The KTSC domain-containing protein from Streptomyces posed a mixed chemical problem: a strand carrying basic and hydrophobic side chains lay near a helix bearing glutamates. A nanobody had to satisfy backbone hydrogen bonds, cover nonpolar surface and accommodate both kinds of charge. All complexes described here were modeled, and every binding outcome was a prediction drawn from those models, not a measurement.

Target sequence: MALSVSSDREWIIRNAKGRKFVYESAAEAFGELHEYGEGAVVLTREVYRGMFRTKPVTDWQEVAPPTATPEVEG

Starting nanobody: QVQLQESGGGLVQPGGSLRLSCAASGSFRTILIWGWYRQDPGKGRELVALIRNDGGMRYAGSVKGRFTISRDNAKNTVYLEMSSLKPEDTAVYYCNAKVAITETYAWQFWGQGTQVTVSS

The two are predicted to dock like this:
């Protein structure tokens, strides 16, 4: 059993210009990271989801990439 | 809130052609990236093609040369022209839009999907 009132996470890709693209998981983000070019990173943070708003609990932290990433030819 | 509506799917013979459309409506600043994805039952969703706001385009290797993505900014609509269709292209096709809601954040929105069936 997991009581997870304060253990929600946000996942993003931040591109080289600093824009943040929201994803639902690390796997989803890493699957598309290569589409954002050099300088893009996958970041995560812990959030608290209150009744009316969501607030960050931690700063953004970089997620280590998996051992292999699918490639899509352009 | 942004809604995406696909159309244009159907049943087609191998070697045939289809054109998919996806129109966006709702409140948003701009659509930064349009994408078409497809999914077979029991499998993961895969990227088919995308087109960025600057016009840059990418295709999955399995569809390159057969499929063409394009967009009409005035209609907030993306298209996928599919030709030389193969049974392996059978899937539910989803449009996806990465949409600027604020100056620094973009959210993703998905259509409900349109079935494409290529059957001999």

Numbering runs sequentially along each chain, without an antibody scheme. At the start, the binder's CDR3 loop paired with the target strand from Arg19 to Val22, while CDR1, CDR2 and a framework tyrosine met the helix at target Glu32, Glu35 and Tyr36. Every substitution was made in the binder and judged against the parent, the best design up to that point.

## Trial 1: positions 58, 59 and 105

R58Y, Y59E and Y105N were predicted to destabilize the complex severely, leaving no reliable binding pose. In the parent, binder Arg58 formed a salt bridge with target Glu35, Tyr105 rested on target Lys20 and Val22, and Tyr59 made no lasting contact. Asparagine offered much less packing surface than tyrosine, but the simultaneous changes obscured the cause.

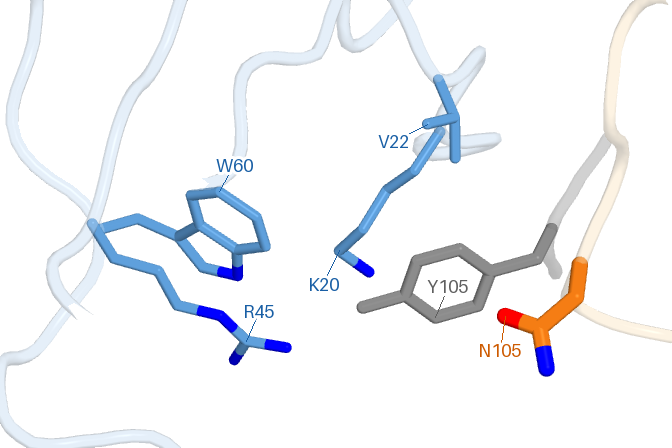
Y105N overlaid on the parent's pose near target Lys20 and Val22, with the old side chain gray, the new one orange and target residues blue. Throughout, dashed lines are the polar contacts of just the one model drawn; only those that persist from model to model count as bonds in the text.

## Trial 2: positions 98, 105 and 106

Combining K98L, Y105Q and A106Y brought a large predicted destabilization and no dependable pose. Binder Lys98 had packed against target Phe21 and Tyr36 while pairing with Glu32, a charge interaction leucine could not supply. Binder Ala106 had lain against Phe21, its backbone bonded to Lys20 and Val22, so tyrosine may have crowded the strand pairing.

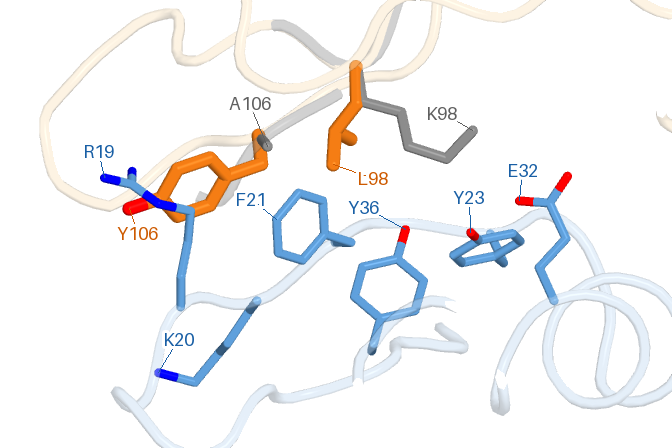
A106Y and K98L overlaid on the parent's pose near target Phe21, Glu32 and Tyr36.

## Trial 3: positions 33 and 105

I33V with Y105P was predicted to destabilize the complex greatly, and its placement became uncertain. Valine shortened the CDR1 side chain that had touched target Tyr36. Proline removed the aromatic ring and constrained the backbone beside binder Ala106, which could have disturbed pairing with the target.

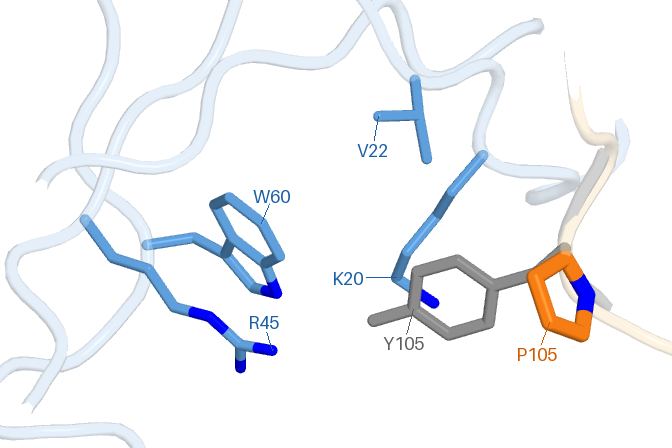
Y105P overlaid on the parent's pose near target Lys20 and Val22.

## Trial 4: positions 102, 104 and 108

For T102E, T104Y and Q108W, the prediction was strong destabilization without a settled pose. Binder Thr102 had only grazed target Arg19, and Thr104 had bonded to Lys20 through its backbone. Binder Gln108 had hydrogen-bonded to the backbone of target Val22 and packed against Tyr23, an arrangement the bulkier tryptophan may not have reproduced.

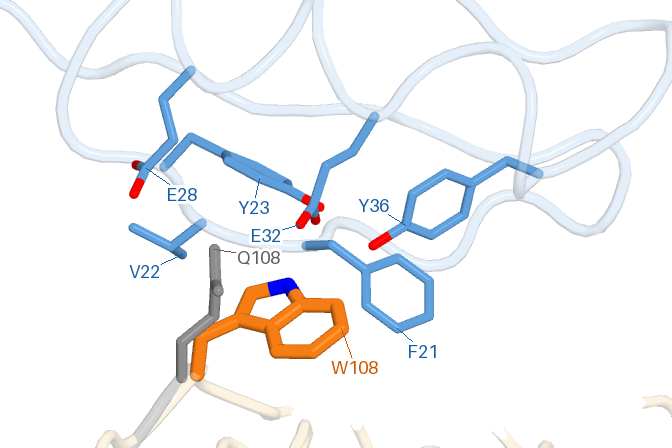
Q108W overlaid on the parent's pose near target Val22 and Tyr23.

## Trial 5: positions 32, 105 and 108

L32Q, Y105S and Q108W were also predicted to destabilize the complex heavily, with no trustworthy pose. Binder Leu32 in CDR1 had packed against target Arg19 and Phe21. Making it polar while shrinking Tyr105 plausibly stripped nonpolar cover from the strand, although Q108W remained a suspect.

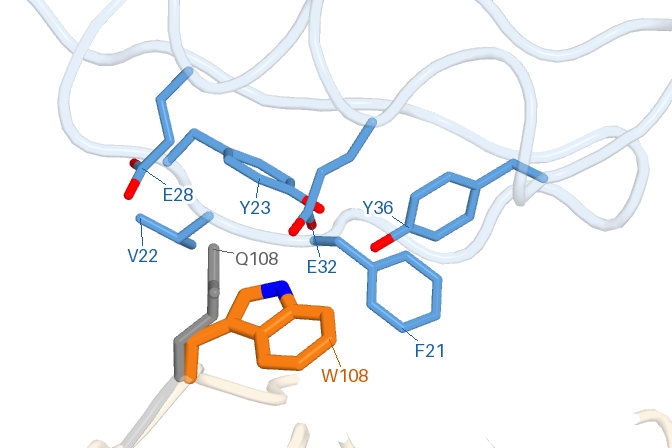
Q108W overlaid on the parent's pose beside target Phe21, Val22 and Tyr23.

## Trial 6: positions 32, 58 and 105

A large predicted destabilization followed L32S, R58G and Y105F, and no convincing pose emerged. Phenylalanine preserved the ring and lacked only the hydroxyl, but the binder also gave up the side chains that had met target Phe21 and Glu35. This was therefore no clean test of the hydroxyl.

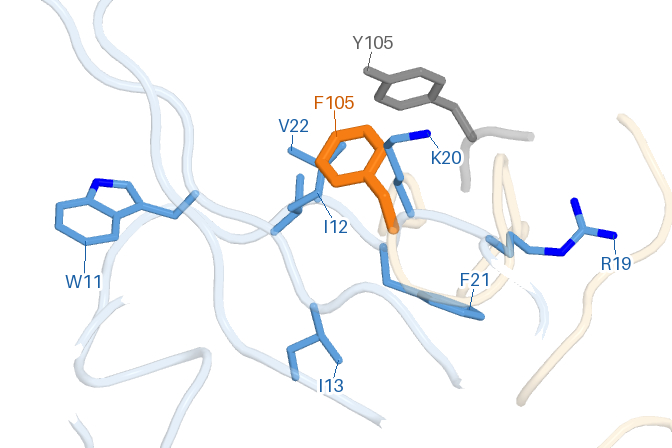
Y105F overlaid on the parent's pose near target Ile12, Lys20 and Val22.

## Trial 7: positions 32, 59 and 105

L32I, Y59K and Y105V were predicted to destabilize the complex sharply, leaving the pose unresolved. Isoleucine and valine were hydrophobic, but both branched close to the backbone. Their shapes may have suited target Phe21, Lys20 and Val22 less well than the parent's leucine and tyrosine.

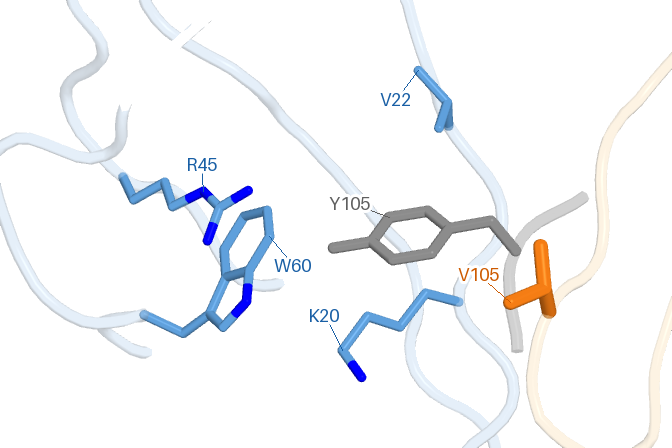
Y105V near target Lys20, Val22, Arg45 and Trp60.

## Trial 8: positions 32 and 105

The pair L32V and Y105Q gave a severe predicted destabilization, again without a reliable pose. Both reduced the nonpolar surface available to the target strand. Every variant so far that replaced binder Tyr105 had fared badly, which suggested that it mattered, though it had never changed alone.

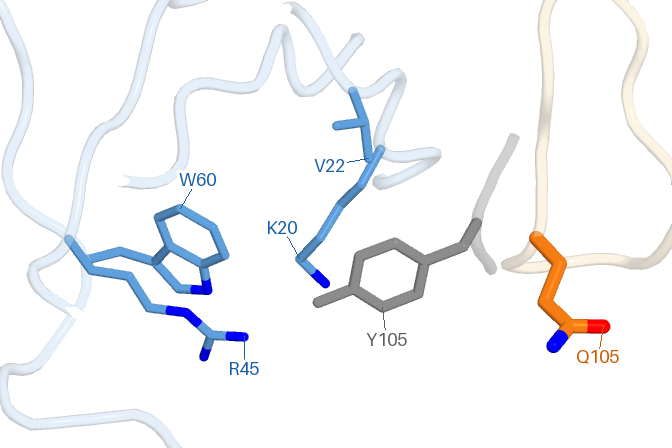
Y105Q near target Lys20, Val22, Arg45 and Trp60.

## Trial 9: positions 32, 58 and 59

L32Y, R58K and Y59L left predicted stability about the same, so the parent was retained. Binder Tyr32 kept the packing on target Arg19 and Phe21 and added a hydrogen bond to Arg19. Lys58 lost the Glu35 salt bridge and merely brushed target His34, while Leu59 made no lasting contact.

Binder Tyr37 shifted from target Glu32 to Glu35, and binder Arg52 reached the Glu35 backbone and Tyr36, but Gln108 lost its bond to target Val22. Gains and losses apparently balanced, and the salt bridge from position 58 seemed dispensable.

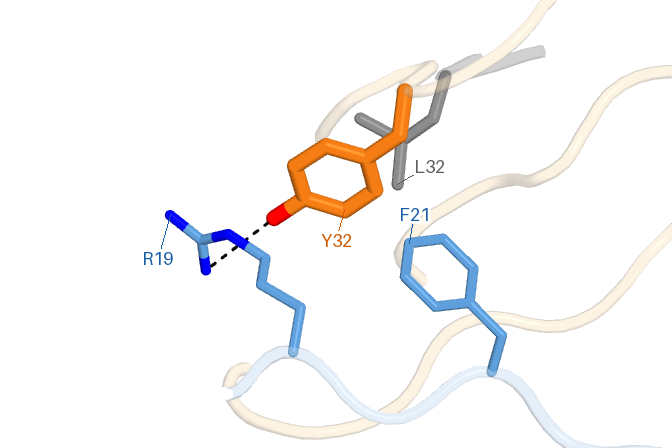
L32Y beside target Arg19 and Phe21.

## Trial 10: positions 59 and 103

Y59G and E103P were predicted neither to stabilize nor to destabilize the complex appreciably, and were not kept. Binder Pro103 retained the backbone hydrogen bond to target Arg19, suggesting that the glutamate side chain was unnecessary. Gly59 stayed out of contact. New contacts from binder Arg52 to target Glu35 and binder Tyr105 to target Trp60 brought no clear benefit.

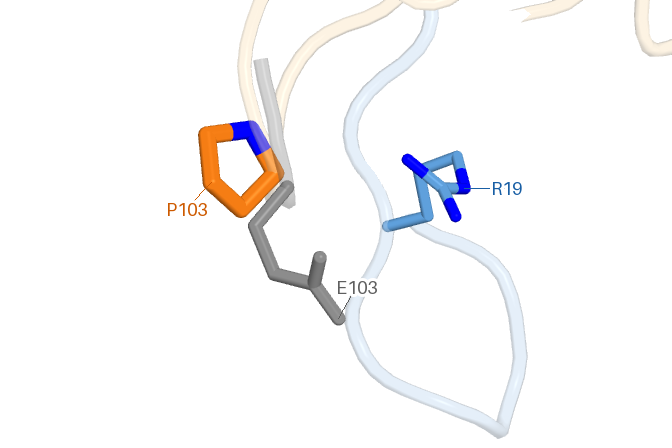
E103P beside target Arg19.

## Trial 11: positions 59 and 104

With Y59R and T104H, predicted stability was essentially unchanged, and the parent stayed. Binder His104 bonded to target Lys20 as threonine had, backbone to backbone, which probably explained the tolerance. Arg59 found no steady partner. Binder Arg52 gained a bond to the target Glu35 backbone, while Tyr105 slipped off target Val22.

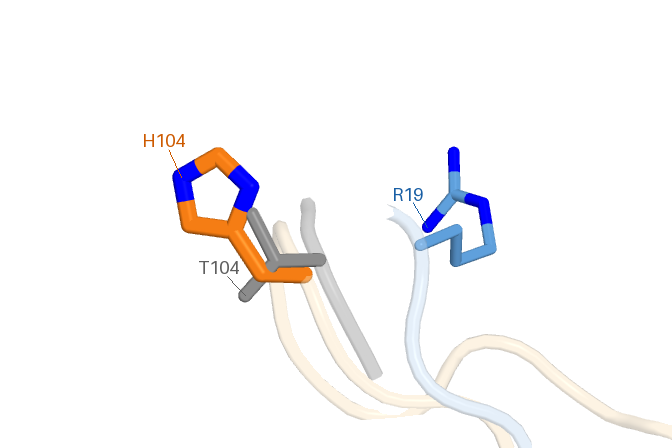
T104H beside target Arg19.

## Trial 12: positions 50 and 103

L50F and E103R were predicted to destabilize the complex drastically, with no credible pose. Phenylalanine enlarged the CDR2 residue that had packed on target Glu35. Arginine placed a positive charge near target Arg19, so repulsion was a plausible, unproven explanation for why this variant differed from the one with proline.

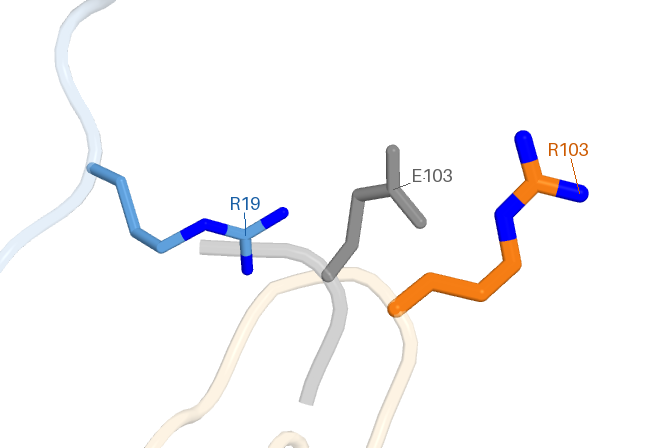
E103R overlaid on the parent's pose near target Arg19.

## Trial 13: positions 58 and 105

R58N plus Y105D produced a large predicted destabilization and an uncertain pose. Aspartate might have attracted target Lys20, but it could not cover that residue's aliphatic stem or Val22 as a ring did. Since the Glu35 salt bridge had been expendable in trial 9, suspicion fell more on Y105D.

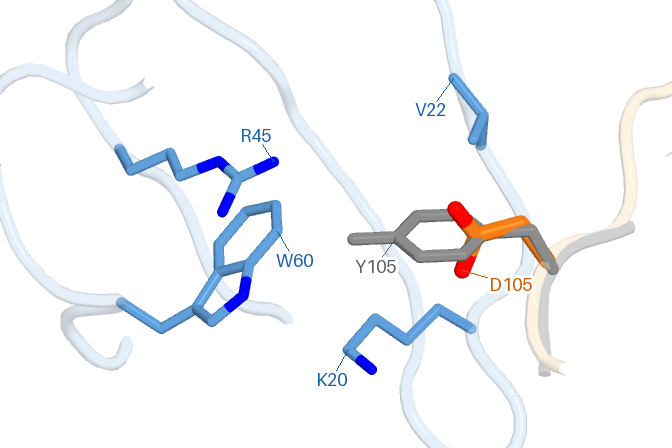
Y105D near target Lys20, Val22, Arg45 and Trp60.

## Trial 14: positions 58, 98 and 108

R58N, K98Y and Q108V were predicted to destabilize the complex profoundly, and no firm pose was found. The binder lost the positive charges facing target Glu35 and Glu32, along with the amide that had reached the Val22 backbone. Keeping Tyr105 was evidently not enough.

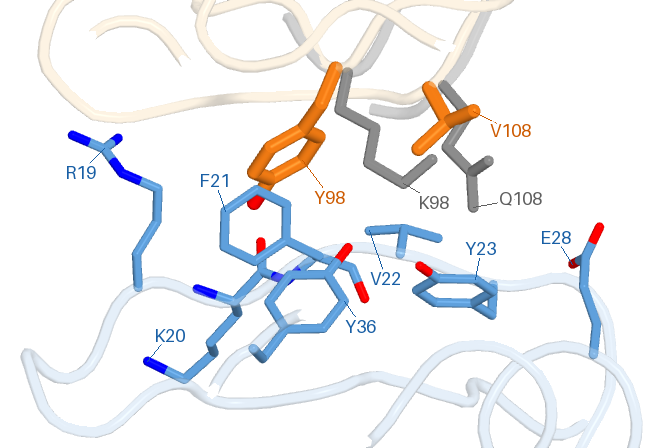
K98Y and Q108V overlaid on the parent's pose near target Phe21, Val22 and Tyr36.

## Trial 15: positions 58 and 104

R58S and T104G were predicted to stabilize the complex, and this variant became the parent. Binder Ser58 replaced the salt bridge to target Glu35 with a hydrogen bond. Gly104 kept the backbone pairing with target Lys20, while binder Glu103 lost its bond to Arg19. The contacts did not explain the gain, though a compact serine or a more flexible loop may have eased the fit.

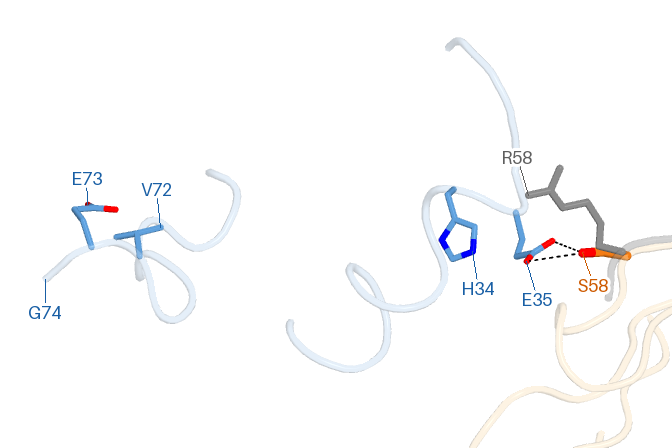
R58S near target His34 and Glu35.

## Trial 16: positions 98 and 105

K98Q and Y105V were predicted to destabilize the new parent's complex severely, leaving no dependable pose. Glutamine lacked the charge that binder Lys98 had offered target Glu32. Valine had neither the ring nor the hydroxyl of Tyr105, which in this parent packed on target Lys20 and hydrogen-bonded to Arg45.

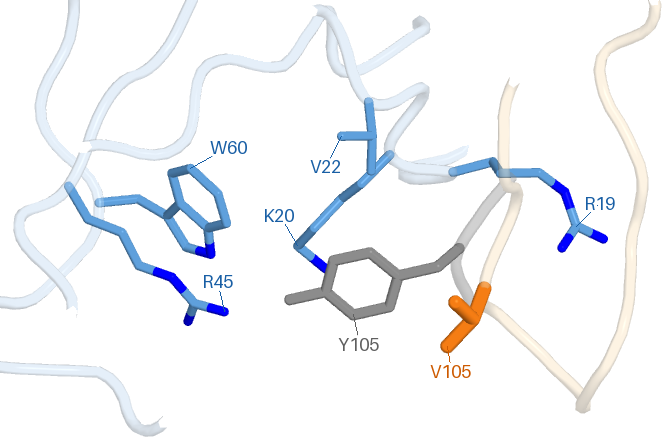
Y105V overlaid on the parent's pose near target Lys20 and Arg45.

## Trial 17: positions 50 and 100

The prediction for L50Y and A100W was destabilization, so both were dropped. Binder Tyr50 still packed on target Glu35 and added a bond to its backbone. Trp100 packed on target Arg19, which alanine had scarcely reached, and binder Tyr105 bonded to target Trp60. However, binder Ser58 lost its bond to Glu35 and Gly104 its pairing with Lys20. The large rings may have displaced their neighbors.

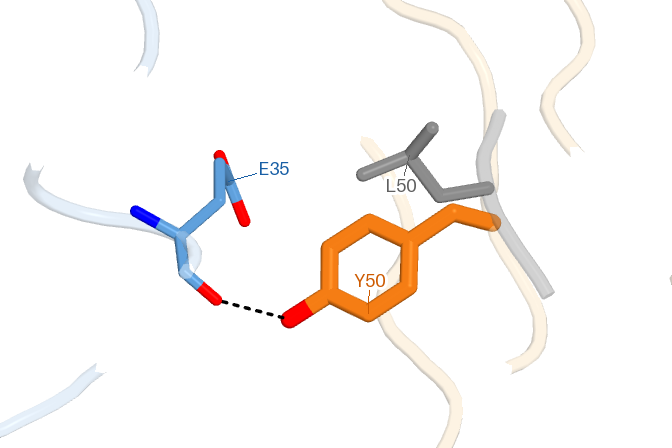
L50Y beside target Glu35.

## Trial 18: positions 32, 105 and 106

L32Y, Y105M and A106E led to strong predicted destabilization, with the pose undetermined. Binder Tyr32 had been tolerated in trial 9, which pointed toward the other two. Methionine lacked tyrosine's ring and hydroxyl, and glutamate put a charge where alanine had lain against target Phe21.

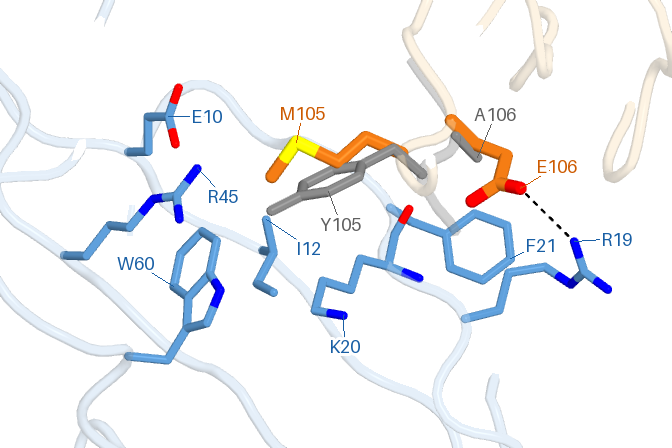
A106E and Y105M near target Lys20, Phe21 and Arg45.

## Trial 19: positions 56, 100 and 107

G56S, A100L and W107Y were predicted to stabilize the complex and were carried forward. Binder Leu100 packed on target Arg19, Tyr107 kept tryptophan's contact with Val22, and Ser56, like glycine, made no lasting contact. Binder Gly104 exchanged its Lys20 bond for one to Arg19, while Tyr105 gained packing on target Ile12 and a hydrogen bond to Trp60.

Leucine may have covered Arg19 with less disruption than tryptophan, though no substitution could be credited alone. The Lys20 bond was also lost in trial 17, so that loss by itself probably had not decided either outcome.

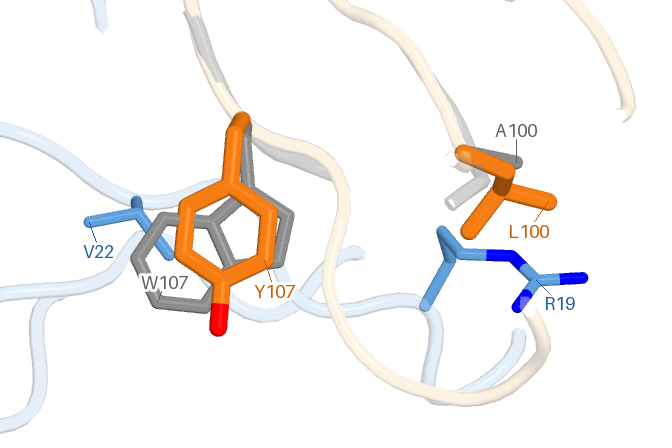
W107Y and A100L beside target Val22 and Arg19.

## The final design and the site's preferences

The best design carried G56S, R58S, A100L, T104G and W107Y. Its modeled interface was confident, and its complex was predicted to be far more stable than the starting one.

Final nanobody: QVQLQESGGGLVQPGGSLRLSCAASGSFRTILIWGWYRQDPGKGRELVALIRNDGSMSYAGSVKGRFTISRDNAKNTVYLEMSSLKPEDTAVYYCNAKVLITEGYAYQFWGQGTQVTVSS

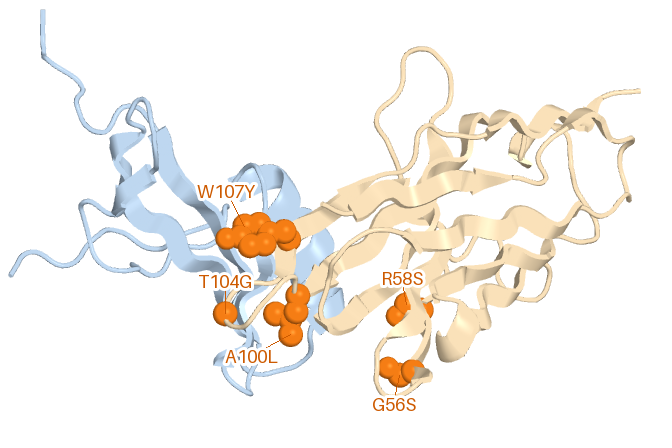
The final complex, with the target pale blue, the binder pale orange and side chains that differ from the start as orange spheres.

Along the target strand, the predictions favored a small binder residue, Ala106, pairing its backbone with Lys20 and Val22. Beside it, binder Tyr105 covered target Ile12, Lys20, Val22 and Trp60. Leucine or tyrosine suited binder position 32 against Arg19 and Phe21, leucine suited position 100, and an aromatic ring suited 107. Binder Gln108 bonded to the Val22 backbone.

At the helix, the predictions favored binder Lys98 reaching target Glu32 across Phe21 and Tyr36, supported by Ile33 and Tyr37. Target Glu35 was met by binder Leu47, Leu50, Arg52 and Ser58. Binder position 59 tolerated varied side chains, and 104 accepted threonine, histidine or glycine.

The predictions argued against replacing binder Tyr105, Lys98 or Gln108, enlarging Ala106, putting rings at 50, or placing arginine at 103 near target Arg19. Each warning remained an inference, because those substitutions always came with others.